Editing an antibody against a TusA family sulfurtransferase

A methionine near the start of a helix, just past a cysteine and a proline, is the landmark of this binding site. It belongs to the target, a bacterial sulfurtransferase of the TusA family, and the binder is an antibody Fv. All structures here were predicted, and each verdict on binding was computed from those models, never measured.

Target sequence: MDVKEDHLLDARGLKCPMPSVKTALALEQLESGGIVKVIIDDPVSRNDLPQWVKGNGHHVLGIEEKDDCVEVYVKKGGG

Starting antibody: VH: EVQLQQSGPELVKPGASVKVSCKASGYTFTYYPMYWVKQSHGKSLEWIGYIYTDTGGASYNQKFKGKATLTVDKSSSTAFMHLNSLTSEDSAVYYCAREGPGEGELKQYWGQGTSVTVSS VL: DIVLTQSPASLAVSLGQRATISCKASQSTTRYFGIIINWYQQKPGQPPKLLIYANSYLASAIPARFSGSGSGTDFTLNIHPVQEEDAATYYCQQISPSPQTFGGGTKLEIK

Here is the predicted structure of the unmutated complex.
């Protein structure tokens, strides 16, 4: 991604729903339009985190696959 | 080896301030928030707040707003908690803690605790 | 704020038996994920040690004789079979919603 995150959240080792819980907490500290890069390795959270993001008025800017994890870029919505 | 080393015990007078440090080693400091917890003697734990070590953004339990201020120094991989206007109610052991991956599963790492004693 | 009430405040259990510790939340929540509970063991002079996270997942290196269950407002930690090293104080922690809160603790003794 050519997107610069405002906050990096390493959520590896966490199982669903914990990556979404931590992402929600991180987004509370950002202004609208703020970007969190979330690193996950839980297969269930790979699907659940993007769904939670979209379902709560936020945006998935992109998902980058790495060897042992997935990086999800989340943009805080307007509210 | 992930390690959180806290500053030593503090004995202070009412009305004073203290700054507790928590030096992290063995991991990338900016990848994980730092949590702070209070435990009064013989009592349960209280969540104070946490700070994102990459941005310095902090979230506080409302009970501790105005009492505690969380900061970080990325260059020294150290988190700080400043307590102001101390009273006997602030006497406690204070912990820093980090949550994140260990070897394949969730693990928490806790500092050894810093005893703060406020006496008149 | 969610108040967590642990029961019993203390219990004594024979080696090899089951210890059951309750954590009840003062109210439910419809925010995001419902109430999410961690469980901790604490021995004198030591920081808390995470046993169970997100209601029922074992933390790293925790033996399977520890188990967590529950949802809504009623949560339980079970220890079976109880061993001598399990003598400690146990705390539940609610980690969502904010602010996070802890239960008052349950002291487990081996009789």
């Amino acid at each position: 991604m050519d997107v610069k995150e405002d906050h990096l959240l390493d959520a590896r080792g966490l199982k669903c729903p914990m990556p979404s819980v931590k992402t929600a907490l991180a987004l509370e500290q950002l202004e609208s339009g703020g970007i969190v890069k979330v690193i996950i390795d839980d297969p269930v959270s790979r699907n659940d985190l993007p769904q939670w993001v979209k379902g709560n008025g936020h945006h998935v800017l992109g998902i980058e696959e790495k060897d042992d994890c997935v990086e999800v870029y989340v943009k805080k919505g307007g509210g | 080896e992930v390690q959180l080393q806290q500053s030593g015990p503090e004995l202070v007078k009412p009305g004073a301030s203290v700054k507790v440090s928590c030096k992290a080693s063995g991991y990338t400091f900016t990848y994980y928030p730092m949590y702070w917890v209070k435990q009064s003697h013989g009592k349960s734990l209280e969540w104070i707040g946490y700070i994102y070590t990459d941005t310095g953004g902090a979230s506080y339990n409302q009970k501790f707003k105005g009492k505690a201020t969380l900061t970080v120094d990325k260059s020294s991989s150290t988190a700080f908690m400043h307590l102001n206007s101390l009273t006997s109610e602030d006497s406690a052991v204070y912990y820093c803690a980090r949550e994140g991956p260990g070897e394949g599963e969730l693990k928490q790492y806790w500092g050894q605790g810093t005893s703060v004693t406020v006496s008149s | 704020d969610i108040v967590l009430t642990q029961s019993p405040a203390s219990l004594a259990v024979s080696l090899g038996q089951r210890a059951t510790i309750s954590c009840k939340a003062s109210q439910s929540t419809t925010r995001y994920f419902g109430i999410i509970i961690n469980w901790y063991q604490q021995k004198p002079g030591q920081p808390p040690k995470l046993l169970i996270y997100a209601n029922s997942y074992l933390a790293s290196a925790i033996p399977a004789r520890f188990s967590g269950s529950g949802s809504g407002t009623d949560f339980t930690l079970n220890i079976h079979p109880v061993q001598e090293e399990d003598a400690a104080t146990y705390y539940c922690q609610q980690i969502s919603p904010s602010p996070q809160t802890f239960g008052g603790g349950t002291k487990l003794e081996i009789k």

Antibody residues carry the prefix H: or L: for the heavy or light chain and are numbered sequentially along each, not by an antibody scheme. Residues without a prefix belong to the target, so H7 is a target histidine and L8 a target leucine.

In the starting model, the light chain covered that methionine, M18, along with nearby V21 and W52. The heavy chain reached the strand bearing H7, L8 and D10 and the helix residue Q29, while H:E99 formed a salt bridge with K22. Each step edited the running best and was compared with it.

Step 1 combined H:Y35F with H:G100Q, and predicted binding was essentially unchanged. Removing the hydroxyl at H:35 cost a hydrogen bond to K22, and H:100 made no lasting contact as either residue. That bond seemed dispensable, although new ones elsewhere, such as L:S98 to E28, may have compensated. The starting design remained the running best.

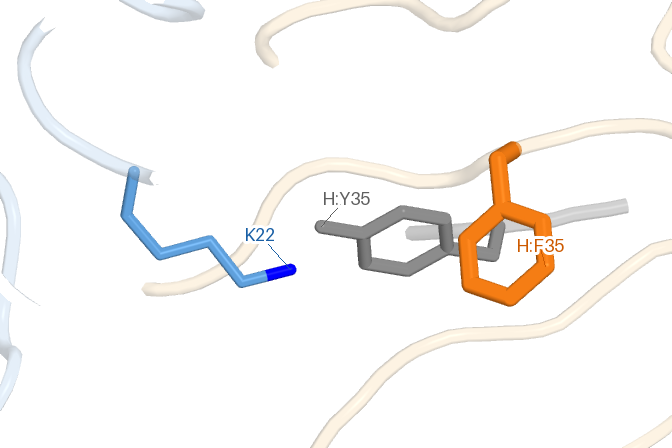
H:Y35F beside K22, with the old side chain in gray, the new one in orange and target residues in blue. The close-ups each come from a single predicted structure, whose polar contacts are dashed; the text counts only contacts that most of the models share.

Step 2 tried H:Y52H with L:Y57M, and the pair ranked lower. H:Y52 had rested against H7, A26 and Q29, while L:Y57 lay along K15 and hydrogen-bonded to the backbone of C16. The edited antibody could not be placed reliably on the target, so its contacts are unknown. Losing broad tyrosine rings is a plausible cause, but neither edit can be singled out. Both were dropped.

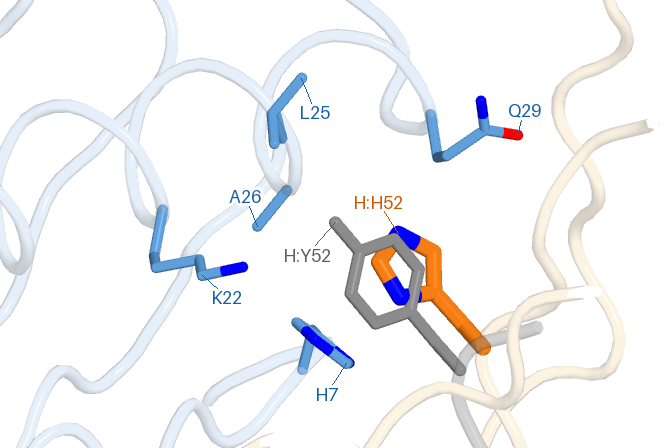
H:Y52H with H7, K22, L25, A26 and Q29.

In step 3, H:L106Y improved predicted binding. The leucine in CDR-H3 had touched only L14, whereas tyrosine spread across the loop from A11 through L14. A flat ring can lie against exposed backbone, especially at a glycine such as G13, which probably explains the gain. It came despite the loss of a salt bridge between H:E105 and K15, and this design became the running best.

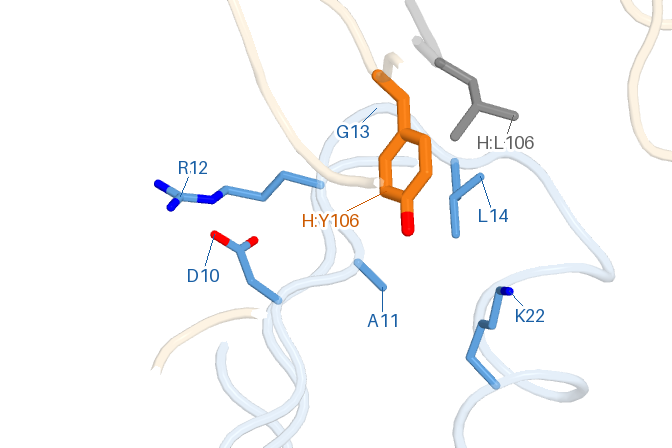
H:L106Y with the stretch from D10 to L14, and K22.

Step 4 introduced H:Y31W and H:S59Y, with a neutral predicted effect. Tryptophan only grazed L8, where tyrosine had made firmer contact. At H:59, tyrosine still leaned on Q29 but lacked the serine's hydrogen bond, and H:Y52 lost its contacts with A26 and Q29. The extra bulk brought no evident benefit, and neither edit was kept.

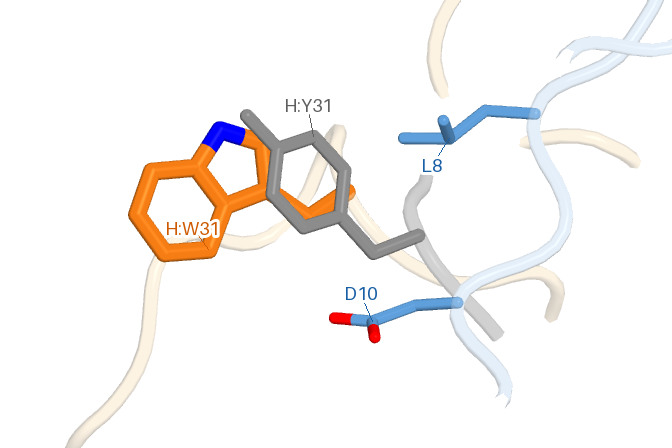
H:Y31W with L8 and D10.

Step 5 paired H:Y35K with L:S96R and was computed to be strongly unfavorable. L:S96 had only brushed V21, and the arginine reached L25 and formed a salt bridge with E28. The new lysine, however, put a positive charge close to K22, which the tyrosine had by then only skimmed. Repulsion is the likely problem, particularly as uncharged phenylalanine had been tolerated there, though the edits were not separated. Both were discarded.

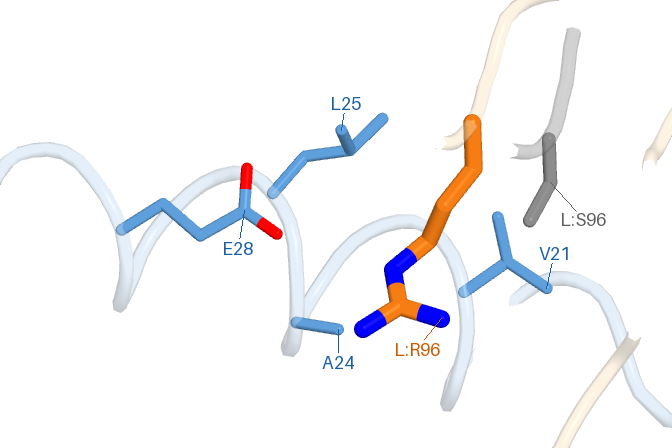
L:S96R with V21, A24, L25 and E28.

With L:Y53R in step 6, predicted binding was weaker. This framework position touched L14 and M18 both before and after, but a flexible, charged side chain probably suits those greasy neighbors less well than a ring. Across the interface, H:D54 also lost its hold on H7. The tyrosine stayed.

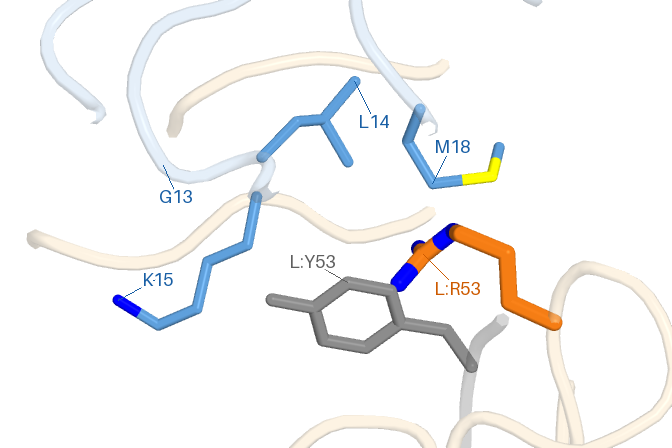
L:Y53R with G13, L14, K15 and M18.

Step 7 made H:T55I and H:S59P, both in CDR-H2, and the predicted effect was positive. Threonine had hardly reached D6 and H7, whereas isoleucine settled against H7. Proline kept contact with Q29 without the serine's hydrogen bond, and H:Y106 withdrew from A11 and R12. Added nonpolar contact or a stiffer backbone could account for the gain, but the credit belongs to the pair. Both entered the running best.

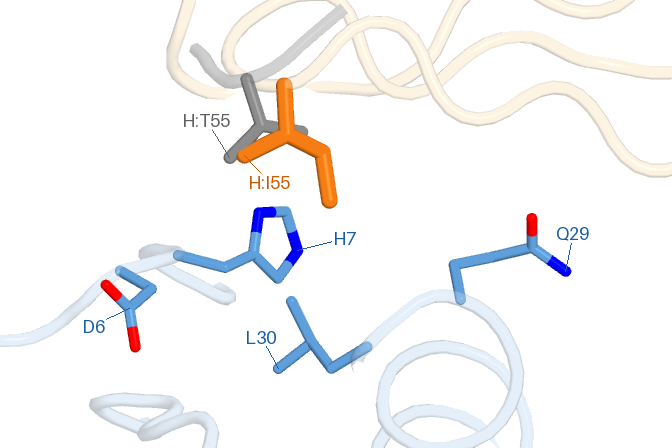
H:T55I with D6, H7, Q29 and L30.

Step 8 brought in L:I36L and L:Q100L, and the design ranked higher. Isoleucine had pressed against M18 and V21, while leucine made only glancing contact with them and P17. L:100 had no persistent target contact before or after. These contacts do not explain the improvement, though a new hydrogen bond from L:Y53 to the backbone of K15 suggests a subtle reseating. Both edits were carried forward.

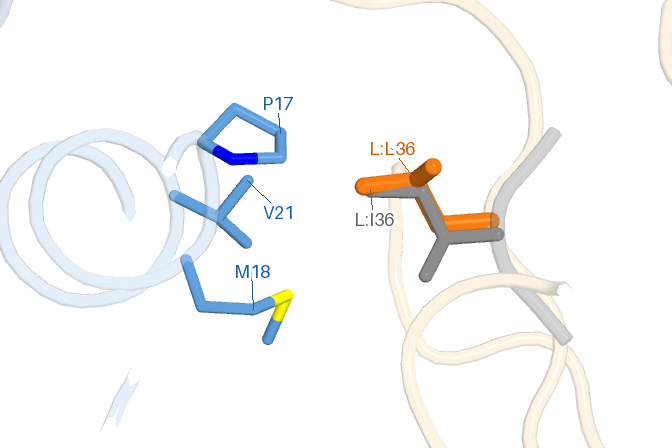
L:I36L with P17, M18 and V21.

In step 9, L:Y57G reduced predicted binding. Glycine, having no side chain, gave up both the contact with K15 and the hydrogen bond to the C16 backbone. L:Y53 also lost touch with L14 and the K15 backbone, suggesting that these tyrosines support each other along the loop. The edit was rejected.

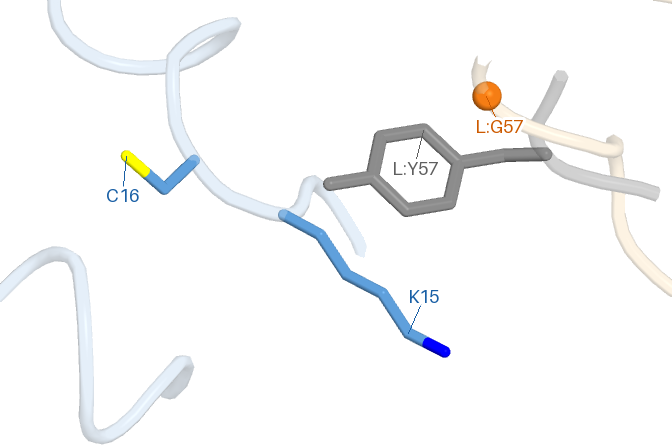
L:Y57G with K15 and C16.

Step 10 tested H:Y106Q with L:F33Y, and the predicted effect was negative. Glutamine retained L14 but no longer covered G13. The added hydroxyl at L:33 hydrogen-bonded to S20 and D48, while the ring stayed against P17, S20 and W52 and left V21. New hydrogen bonds must pay for displacing water, and here they apparently did not offset the lost packing. Either edit could be responsible, and neither was retained.

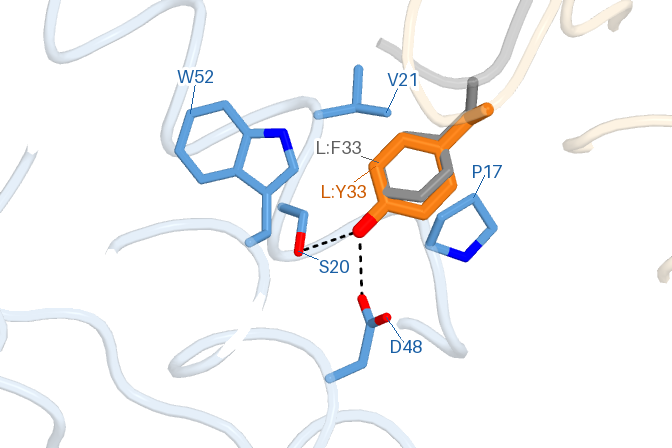
L:F33Y with P17, S20, V21, D48 and W52.

H:Y32R, in step 11, was computed to be unfavorable. Tyrosine had both touched D10 and hydrogen-bonded to it. Arginine might seem a natural partner for aspartate, yet it formed no salt bridge, lying against D10 and bonding to the backbone of R12 instead. H:P101 and L:Y53 also lost contacts. Geometry seems to have counted for more than opposite charge, and the running best stood.

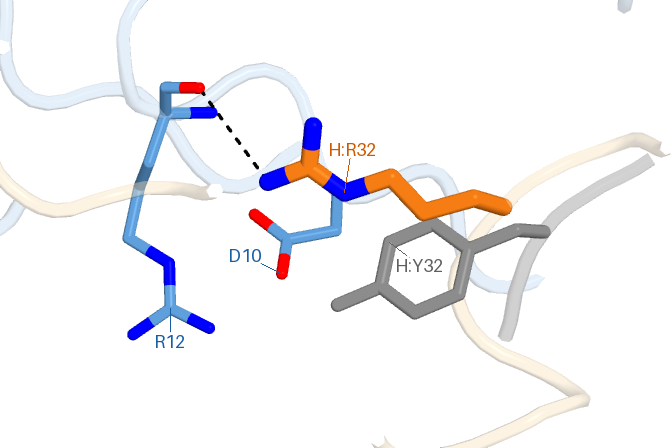
H:Y32R with D10 and R12.

Step 12 joined H:G57Y to L:Y53V, and predicted binding was much weaker. Like the glycine before it, tyrosine at H:57 scarcely met Q29. Valine at L:53 kept M18 but lost L14 and the hydrogen bond to the K15 backbone, so it may simply be too short. H:D54 also came away from H7, and the blame cannot be divided. Both edits were set aside.

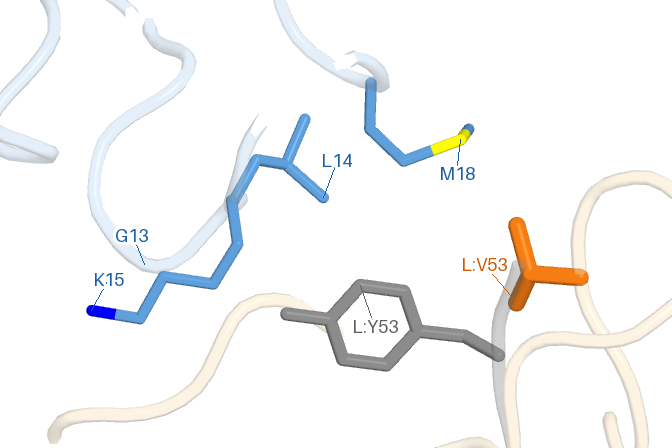
L:Y53V with G13, L14, K15 and M18.

Step 13 combined H:D54F and L:L36N, which ranked far lower. The aspartate had hydrogen-bonded to H7 and the backbone of L8, whereas phenylalanine, unable to make such bonds, had no stable contact. Asparagine at L:36 sat closer to M18 than leucine had, putting a polar group against a nonpolar one, and L:Y32 shifted off W52. Losing the aspartate's bonds plausibly contributed, and the pair was dropped.

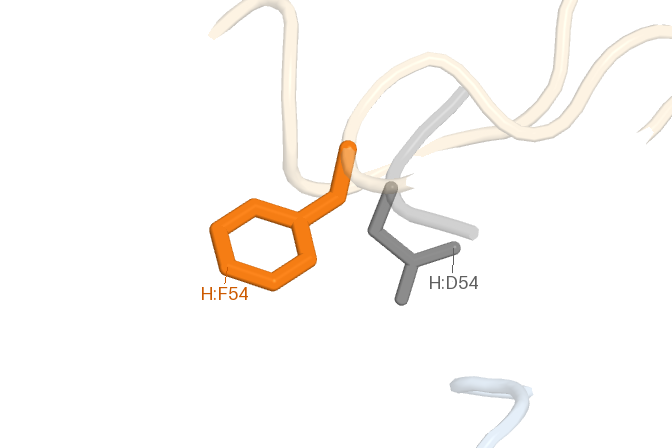
H:D54F with the old binder laid onto the new pose and no target residue near enough to draw.

In step 14, H:D54N sharply reduced predicted binding. Asparagine still hydrogen-bonded to H7, but its backbone partner was D6 instead of L8, and H:I55 lost contact with H7. The amide is nearly the same size as the carboxylate, yet it is neutral and replaces an acceptor with a donor. The strand therefore appears to need aspartate's charge or bonding pattern, and the edit was not kept.

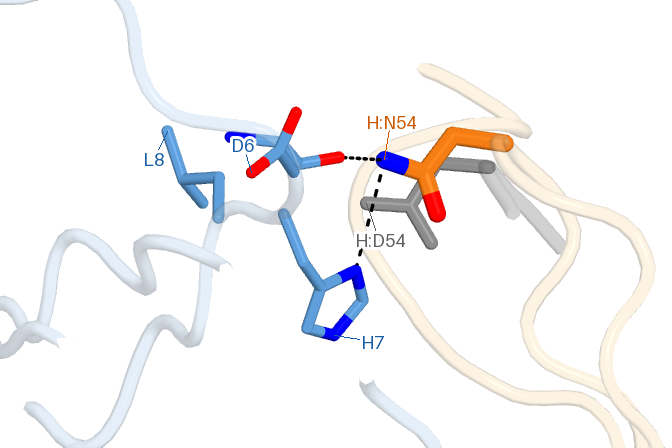
H:D54N with D6, H7 and L8.

Step 15 made H:Y31H and L:Y53H, leaving predicted binding about level. Histidine at H:31 rested on L8, which tyrosine now only grazed. At L:53, histidine preserved the contacts with L14 and M18 without the bond to the K15 backbone. Set beside arginine and valine, this suggests that a ring matters more there than the hydroxyl. The running best did not change.

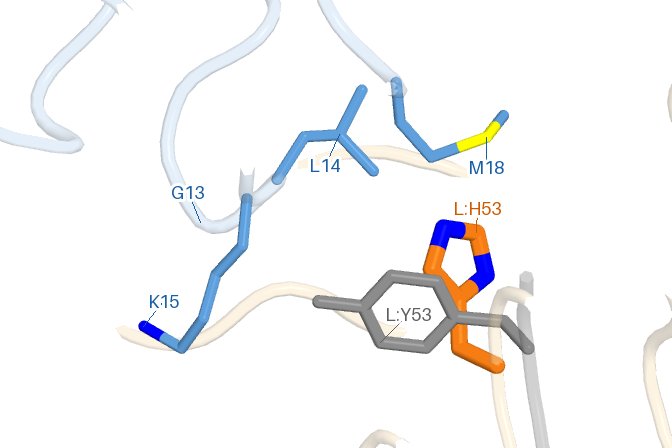
L:Y53H with G13, L14, K15 and M18.

For H:Y31F in step 16, the ranking hardly moved. Phenylalanine made closer contact with L8 than tyrosine had, to no computed advantage. As with tryptophan and histidine, the choice of ring seemed to matter little, and the tyrosine remained.

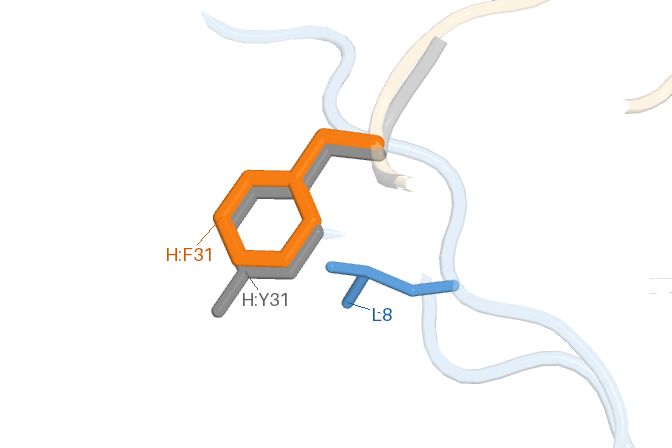
H:Y31F with L8.

The best design overall was the one from step 8, carrying H:L106Y, H:T55I, H:S59P, L:I36L and L:Q100L. It ranked far above the start, and its interface was predicted with confidence.

Final antibody: VH: EVQLQQSGPELVKPGASVKVSCKASGYTFTYYPMYWVKQSHGKSLEWIGYIYTDIGGAPYNQKFKGKATLTVDKSSSTAFMHLNSLTSEDSAVYYCAREGPGEGEYKQYWGQGTSVTVSS VL: DIVLTQSPASLAVSLGQRATISCKASQSTTRYFGILINWYQQKPGQPPKLLIYANSYLASAIPARFSGSGSGTDFTLNIHPVQEEDAATYYCQQISPSPLTFGGGTKLEIK

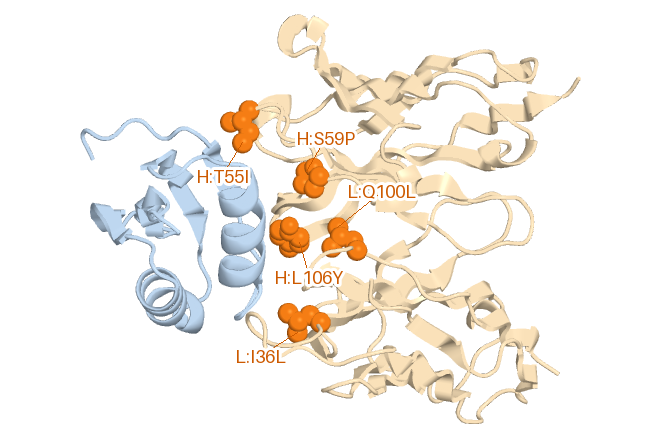
The whole final complex, with the target pale blue, the antibody pale orange and the side chains that differ from the start as orange spheres.

Against this target, the predictions favor aspartate at H:54 for H7 and the L8 backbone, tyrosine at H:32 for D10, and aromatic cover from G13 to M18. That cover comes from tyrosines at H:106 and L:57 and a ring at L:53. They also favor isoleucine at H:55 with proline at H:59, and leucines at L:36 and L:100, each supported only as a pair. H:Y52 and L:F33 appear worth keeping, though neither was edited alone. The H:E99 salt bridge to K22 and L:Y32 against W52 were present in the final model but untested, while H:31 accepted every ring tried.

The predictions argue against replacing H:D54 even with asparagine, placing positive charge beside K22, using arginine at H:32 or L:53, and stripping the rings from the target's loop. A new hydrogen bond or salt bridge was not enough to improve predicted binding when it came with lost packing or a nearby repulsion.